# Tuning a nanobody against an LtfC/p132/Gp6 beta-sandwich protein

The target was an LtfC/p132/Gp6 beta-sandwich domain-containing protein from Actinomycetes, or possibly one domain of it: MTDIRRPTPTGNLNLPTVGDFTVSYEFSDGSDFPSAAELYFLIGRASGPQTRWDFTINGGVATLKIESEAVAQVKPQTPFWLMLGDLSTSPSTELEILTGRVKKVNANG

The starting binder was a nanobody (VHH) of 125 residues: QVQLQESGGGLVQAGGSLRLSCTTSGFTDDNYSLSWFRQAPGEEREFVGEILALYGLTRYADSVKGRFTISRDNAKNTFYLQMNSLKTEDTAVYYCARPRGGFSPDYDPSDYDPWGQGTQVTVSS

Computed backbone of the complex, before any changes:
């Protein structure tokens, strides 16, 4: 449950200025993701067009690779959310687990 | 006030294992991330990995993926960094840290407060 006394945690999504973006998540206890789970970034203002980057989930590991052309199109300071959804419920359950802004970093620096 | 303290560092042979602890105090809920960083002599601090405390989700730097794992004890006041298949290049002072905003994926050390005091890990050949 979200703690209503505190805002949703914020941070930066570091995207390289040149090159592909890769990231993986796994549960600390080694559990598999739920069978109908999805994990994805939403990038862009909620009131406007958003880009959705979906992780590929294989058992306990969710992996994302975004090709450099798509990464390059995302501007600094663009808002993002990391979302964990469970499609096995009706209606589906969706959690914001991270939010913040895009920061461009040197991929080889 | 929130405080972090690392322990468990030491000397270990390459190929060996070591478990570091980060003891937390003053935390009021689980809606934050906790990260491990390391700093080798003459180098800048390098992100090692993080855990989203509420959800138990972890991620790791490529240099340690598959060898290091982050976990939390049942009492929820201690986080661990289990380091396996250690290499000489893993030699560093290891720190745990919390982002000021409660969660940060961006690895910029300036976004973290507090930090622990660090624990030395030395991997001999």
């Amino acid at each position: 449950m979200t703690d209503i006394r505190r805002p949703t945690p914020t941070g930066n999504l570091n995207l390289p200025t040149v090159g592909d973006f890769t990231v993986s998540y796994e549960f600390s206890d080694g559990s598999d993701f739920p069978s109908a789970a999805e994990l994805y970034f939403l990038i862009g203002r909620a009131s406007g067009p958003q880009t959705r980057w979906d992780f590929t989930i294989n058992g306990g590991v969710a992996t994302l690779k975004i090709e450099s052309e798509a990464v390059a199109q995302v501007k600094p300071q663009t808002p993002f959310w990391l979302m964990l959804g469970d499609l096995s419920t009706s209606p589906s359950t969706e959690l914001e687990i991270l939010t913040g802004r895009v920061k461009k970093v040197n991929a080889n620096g | 006030q929130v405080q972090l303290q690392e322990s468990g560092g030491g000397l270990v042979q390459a190929g060996g294992s070591l478990r570091l602890s980060c003891t937390t105090s003053g935390f009021t809920d689980d809606n934050y991330s906790l990260s491990w960083f390391r700093q080798a002599p003459g180098e800048e601090r390098e992100f090692v990995g993080e855990i989203l405390a509420l959800y138990g989700l972890t991620r790791y730097a490529d240099s340690v993926k598959g060898r290091f794992t982050i976990s939390r004890d049942n009492a929820k006041n201690t986080f661990y960094l289990q380091m396996n298949s250690l290499k000489t290049e893993d030699t560093a002072v290891y720190y745990c840290a919390r982002p000021r905003g409660g969660f940060s994926p961006d690895y910029d050390p300036s976004d973290y407060d507090p930090w622990g005091q660090g624990t030395q890990v030395t991997v001999s050949s």

Residues are numbered sequentially along each chain, not by an antibody scheme. At the outset, the binder's CDR2 loop lay along target Y25 to S28 and reached target F33 and I97. CDR1 rested on target loop residues R6 and P9, while CDR3 met target P9 and the strand residues N12, N14, L98 and K103.

Every structure and outcome here reflects a computational prediction, not a laboratory measurement. Each step was compared with the parent, meaning the best design up to that point.

## 1. D111L

The D111L variant's predicted binding paralleled the parent's. The CDR3 aspartate only grazed target N12, as did the leucine. In this pose the position seemed too peripheral for the loss of its charge to matter, and the parent was kept.

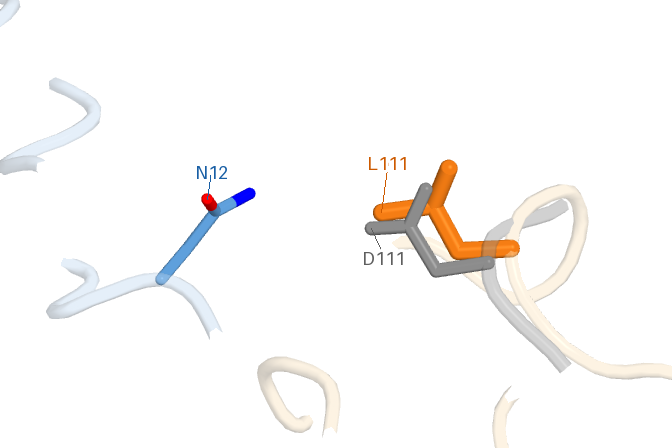
D111L beside target N12, with the old side chain in gray, the new one in orange and the target in blue. In every panel, a dashed line is a polar contact in that particular model; a bond that most other predictions lack is treated as absent in the text.

## 2. T58H

T58H was a large regression in predicted binding. In CDR2, T58 had paired its backbone with that of target E26, made a further hydrogen bond to that backbone and leaned on target S28. The variant could not be placed reliably, so its contacts were uncertain. A bulky ring may not fit where the chains run so close. The mutation was dropped.

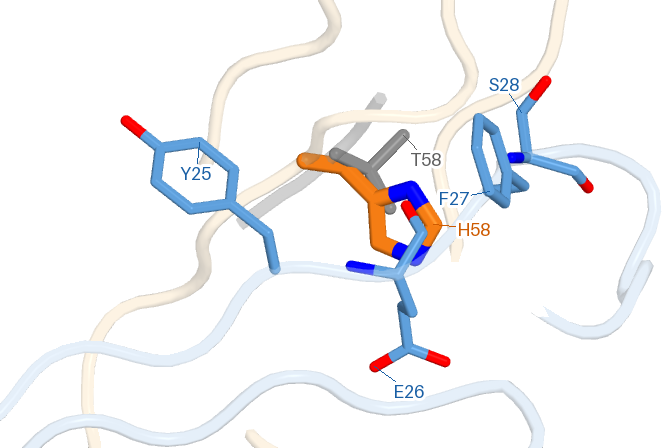
T58H, with the variant laid onto the parent's pose, beside target Y25, E26, F27 and S28.

## 3. E50S+L54I

E50S+L54I was expected to leave the binder about as able to bind the target. In CDR2, E50 had brushed target Y25, whereas serine made no lasting contact. Neither leucine nor isoleucine at 54 engaged the target steadily in this pose. Little was gained or lost, and the parent stayed.

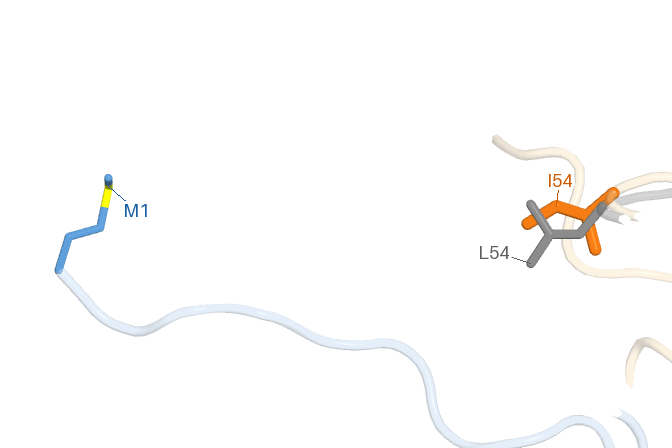
L54I, shown with target M1.

## 4. G101T+G102S

In the G101T+G102S variant, the modelled interaction was strengthened. Both CDR3 glycines had lightly touched target P9, and G101 also target T10. Afterwards T101 only skimmed T10 and S102 had no stable partner, so local contacts did not explain the gain.

The pose shifted, however. Binder S33 and R59 gained hydrogen bonds to the backbones of target T10 and N12, respectively, and binder L52 met target I97, while binder F103 left target P9. Replacing flexible glycines may have restricted the loop's shape, though neither mutation was tested alone. This variant became the parent.

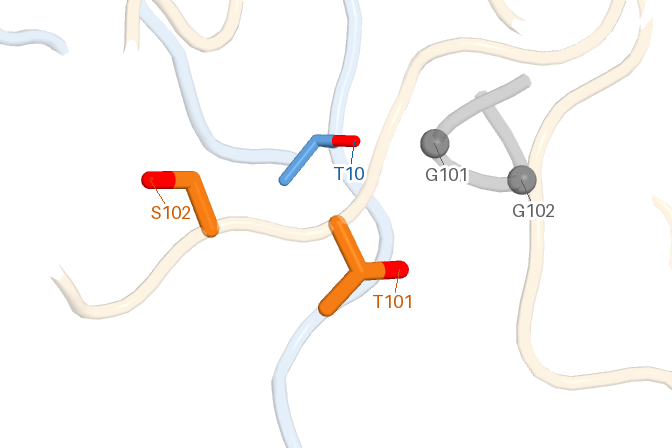
G101T+G102S near target T10.

## 5. D29Q+T101V

Following D29Q+T101V, the binder was predicted to bind more weakly. In the parent, D29 of CDR1 formed a salt bridge with target R6, but neutral glutamine held no steady contact. Valine at 101 grazed target T10, as threonine had. The pose moved, and the losses included the bond from binder R59 to target N12. Removing the charge pair was a plausible cause, but the mutations were not separated, and neither was kept.

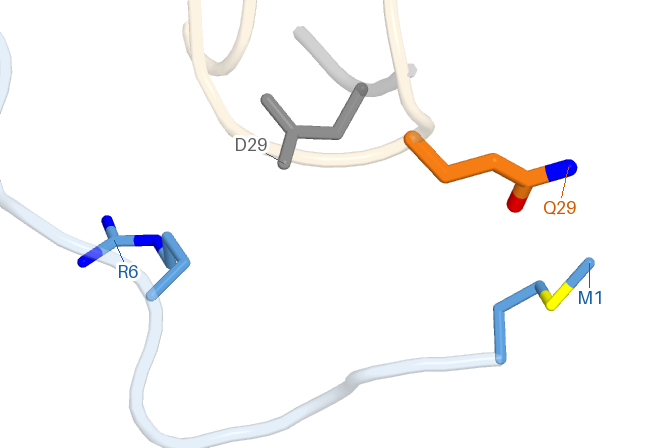
D29Q with target M1 and R6.

## 6. P105I

The P105I variant outperformed the parent in predicted binding. The CDR3 proline had no persistent contact in the parent. Isoleucine nestled among target L13, F21, F41 and L98, and its backbone hydrogen-bonded to those of target N12 and N14.

The pose shifted again: binder F103 paired with the backbone of target N12 and binder T101 settled on target G11, while the S33 and L52 contacts gained in step 4 disappeared. Proline lacks the backbone NH used in strand pairing, so isoleucine probably supplied both a missing donor and a hydrophobic anchor. P105I was carried forward.

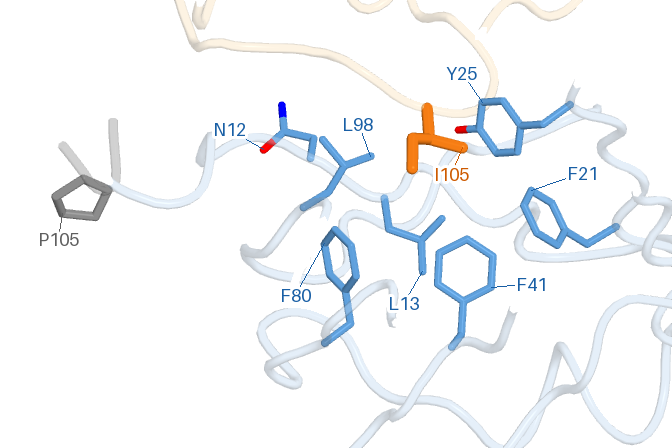
P105I, with the old binder laid onto the new pose, among target N12, L13, F21, Y25, F41, F80 and L98.

## 7. D30W+L52A

D30W+L52A marked a steep decline in computed binding. In CDR1, D30 had formed a salt bridge with target R6, whereas tryptophan lay against target P7. In CDR2, alanine gave up the contact L52 had made with target L98. Binder F103 also lost its backbone bond to target N12. Either the lost charge or the shorter hydrophobic side chain could have contributed, and both mutations were discarded.

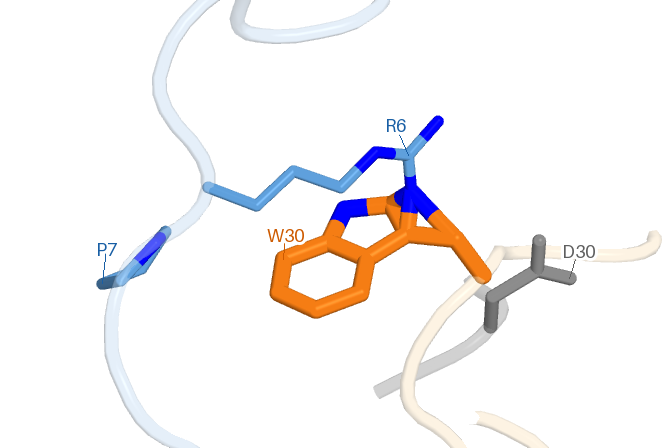
D30W beside target R6 and P7.

## 8. D111K

D111K was predicted to leave the binder far less able to bind. By now D111 hydrogen-bonded to target N12 and N14 and formed a salt bridge with target K103. Lysine merely brushed N12, and binder F103 lost its backbone pairing, although binder N31 and D106 picked up contacts.

A positive charge near target K103 probably turned attraction into repulsion, and the aspartate stayed. A position that looked peripheral in step 1 had acquired a role, which shows why contacts need rereading after a pose shifts.

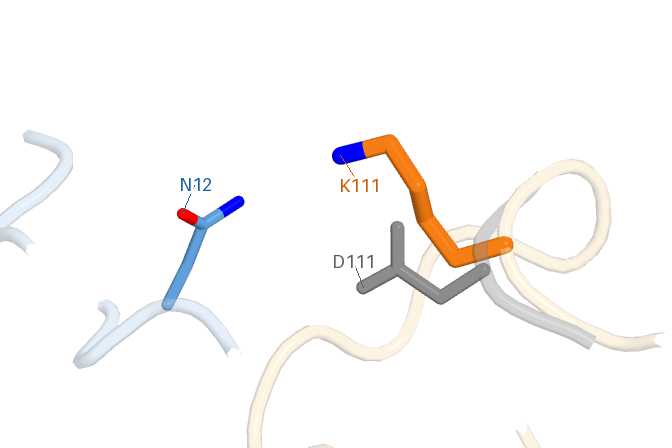
D111K near target N12, with the old binder laid onto the new pose.

## 9. F103I

With F103I, the modelled interaction was weakened. In CDR3, F103 had spread across target P9, T10, G11, F80 and L98. Isoleucine retained the packing on P9 and L98 only, and its backbone paired with target T10 instead of N12. Binder S104 also lost a hydrogen bond to target N14. The smaller, branched side chain apparently could not cover the same surface as the ring, and phenylalanine was retained.

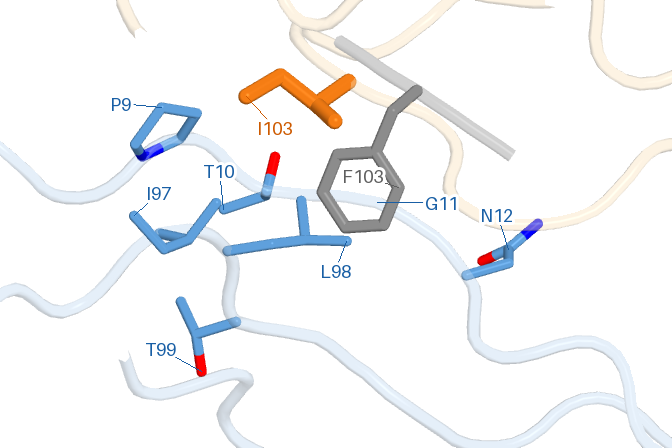
F103I among target P9 to N12 and I97 to T99.

## 10. Y55F+L57F

After Y55F+L57F, the binder was expected to bind much more weakly. In CDR2, F55 kept the tyrosine's contacts with target L95 and I97 and added P9. F57 kept the leucine's contacts with target Y25, F27 and F33 and added I97.

These contacts did not explain the drop. Crowding at 57 or the missing hydroxyl at 55 might have been responsible, since touching more residues need not mean fitting better. The parent was unchanged.

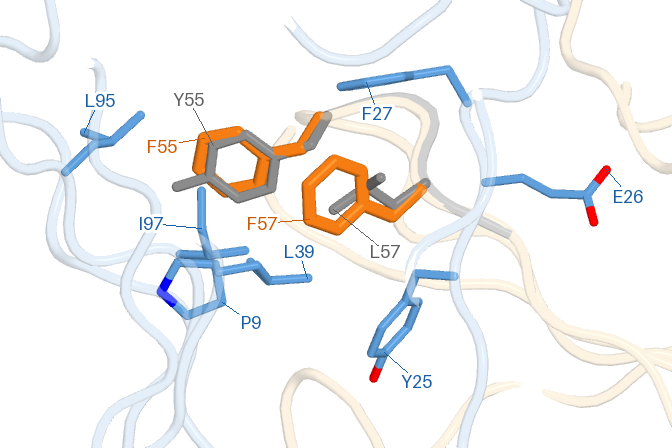
Y55F+L57F with target P9, Y25, E26, F27, L39, L95 and I97.

## 11. D106G

The D106G variant's predicted binding surpassed the parent's. The CDR3 aspartate had rested on target F21 and hydrogen-bonded through its backbone to target N14, while glycine only skimmed both. The contacts alone therefore gave no reason for the gain. Glycine may have eased the turn after binder I105, or avoided the cost of holding a charge against an aromatic ring. This variant became the parent.

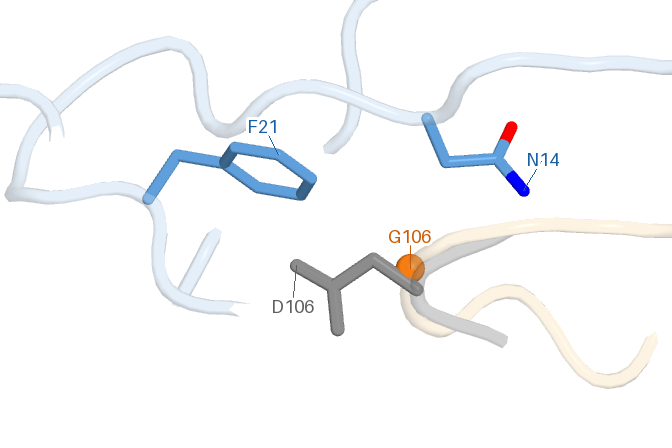
D106G beside target N14 and F21.

## 12. L54W+L57V

L54W+L57V was a major setback for computed binding. Binder L54, which by now sat on target R6 and P9, gave way to a tryptophan that met target L39, L82 and I97 instead. Valine at 57 kept target Y25 and F27 but no longer reached F33. Binder Y55 also lost its hydrogen bond to the backbone of target I97. Extra bulk at 54, shorter reach at 57 or both may have unsettled CDR2. Neither mutation was adopted.

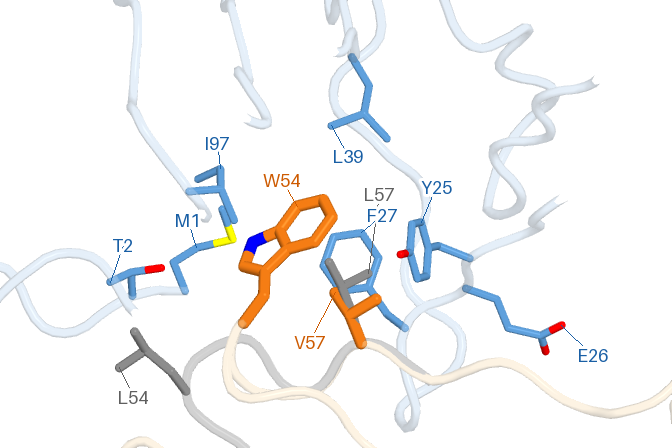
L54W+L57V, with the old binder laid onto the new pose, near target M1, T2, Y25 to F27, L39 and I97.

## 13. G56S

G56S was predicted to leave binding about where it was. Serine preserved this CDR2 position's backbone pairing with target S28, though another hydrogen bond from the glycine backbone to S28 was lost. A small side chain seemed tolerable but offered no advantage, so glycine stayed.

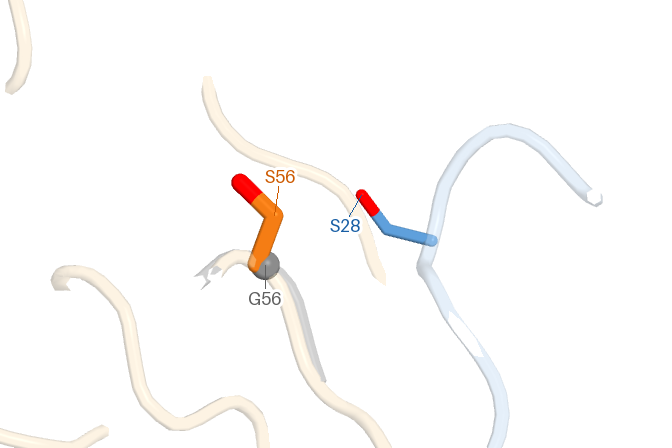
G56S next to target S28.

## 14. N31Y+D111L

In the N31Y+D111L variant, the computed interaction was weakened. In CDR1, N31 had grazed target R6, P7 and P9, and tyrosine sat more firmly on P9. Leucine at 111 lay against target K103, without the aspartate's salt bridge or its hydrogen bonds to target N12 and N14.

D111L had been neutral in step 1, before those bonds existed. Their loss was the likelier cause here, though N31Y was not tested alone. The pair was set aside.

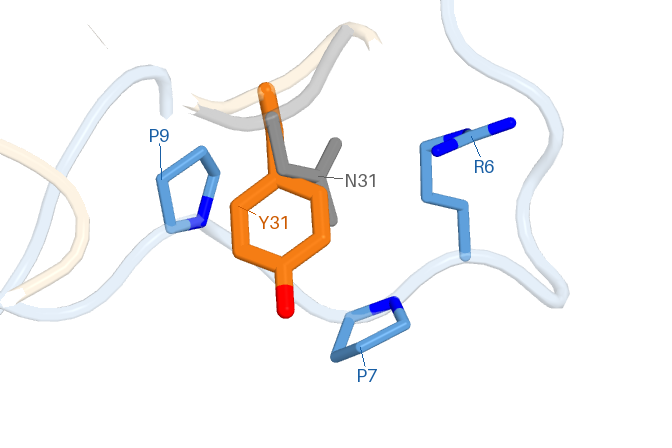
N31Y beside target R6, P7 and P9.

## 15. F103R

Following F103R, the binder was predicted to bind far more weakly. Arginine only brushed target T10, giving up the ring's broad packing and the backbone bond to target N12. Binder L54 and Y55 also came away from target P9. A charged side chain probably suited the nonpolar patch around target F80 and L98 even less than isoleucine had. The parent was kept.

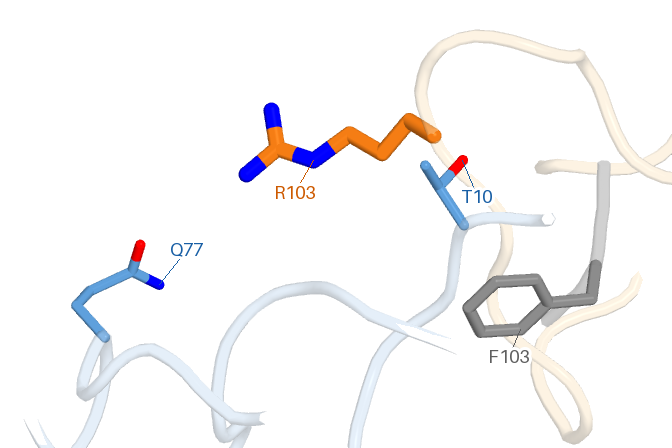
F103R with target T10 and Q77, the old binder laid onto the new pose.

## 16. N31L

The N31L variant's predicted binding roughly matched the parent's. Asparagine had made only glancing contact with target R6, P7 and P9, and leucine made none that persisted. This CDR1 position appeared to contribute little, and the mutation was not carried forward.

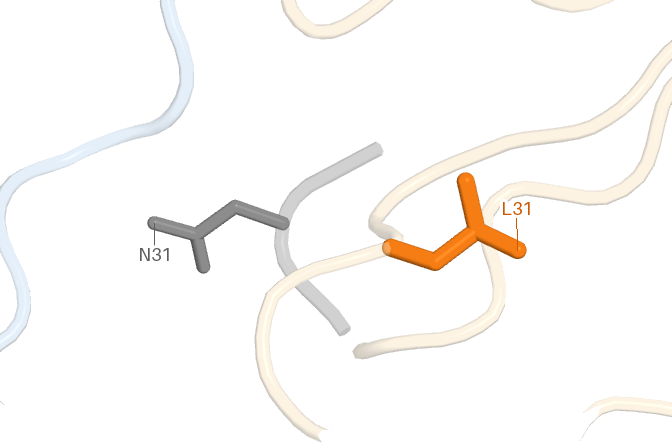
N31L, with the old binder laid onto the new pose and no target residue close enough to draw.

## The resulting design and what the predictions favored

The best design in the series carried G101T+G102S+P105I+D106G, all in CDR3. Its predicted binding was far better than the starting binder's, and its interface was modelled with confidence.

Its sequence was: QVQLQESGGGLVQAGGSLRLSCTTSGFTDDNYSLSWFRQAPGEEREFVGEILALYGLTRYADSVKGRFTISRDNAKNTFYLQMNSLKTEDTAVYYCARPRTSFSIGYDPSDYDPWGQGTQVTVSS

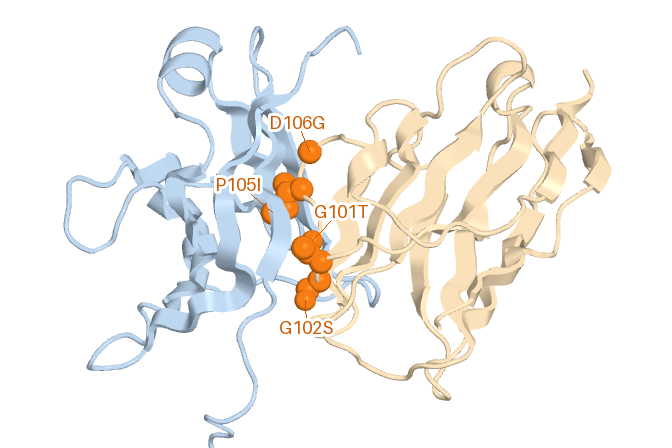
The whole final complex, with the target in pale blue, the binder in pale orange and the side chains that differ from the start as orange spheres.

The predictions favored a CDR3 that paired its backbone with the target strand from T10 to N14. They preferred an aromatic ring at binder 103, over target P9, F80 and L98, and a hydrophobic residue with a free backbone NH at 105, against target L13, F21 and F41. Threonine and serine together at 101 and 102, and glycine at 106, appeared to support this arrangement. Once it formed, aspartate was favored at binder 111, facing target N12, N14 and K103, and binder D108 also formed a salt bridge with that lysine.

CDR2 carried the other main part of the interface. There the favored design used compact G56 and T58 along the backbone of target E26 to S28, leucine at 57 against target Y25, F27 and F33, and L52, L54 and Y55 around target P9, I97 and L98.

The predictions argued against proline at binder 105, isoleucine or especially arginine at 103, lysine at 111 and histidine at 58. Paired mutations that resized CDR2's contacting leucines or removed CDR1's aspartates near target R6 also fared poorly, although their individual effects were not resolved.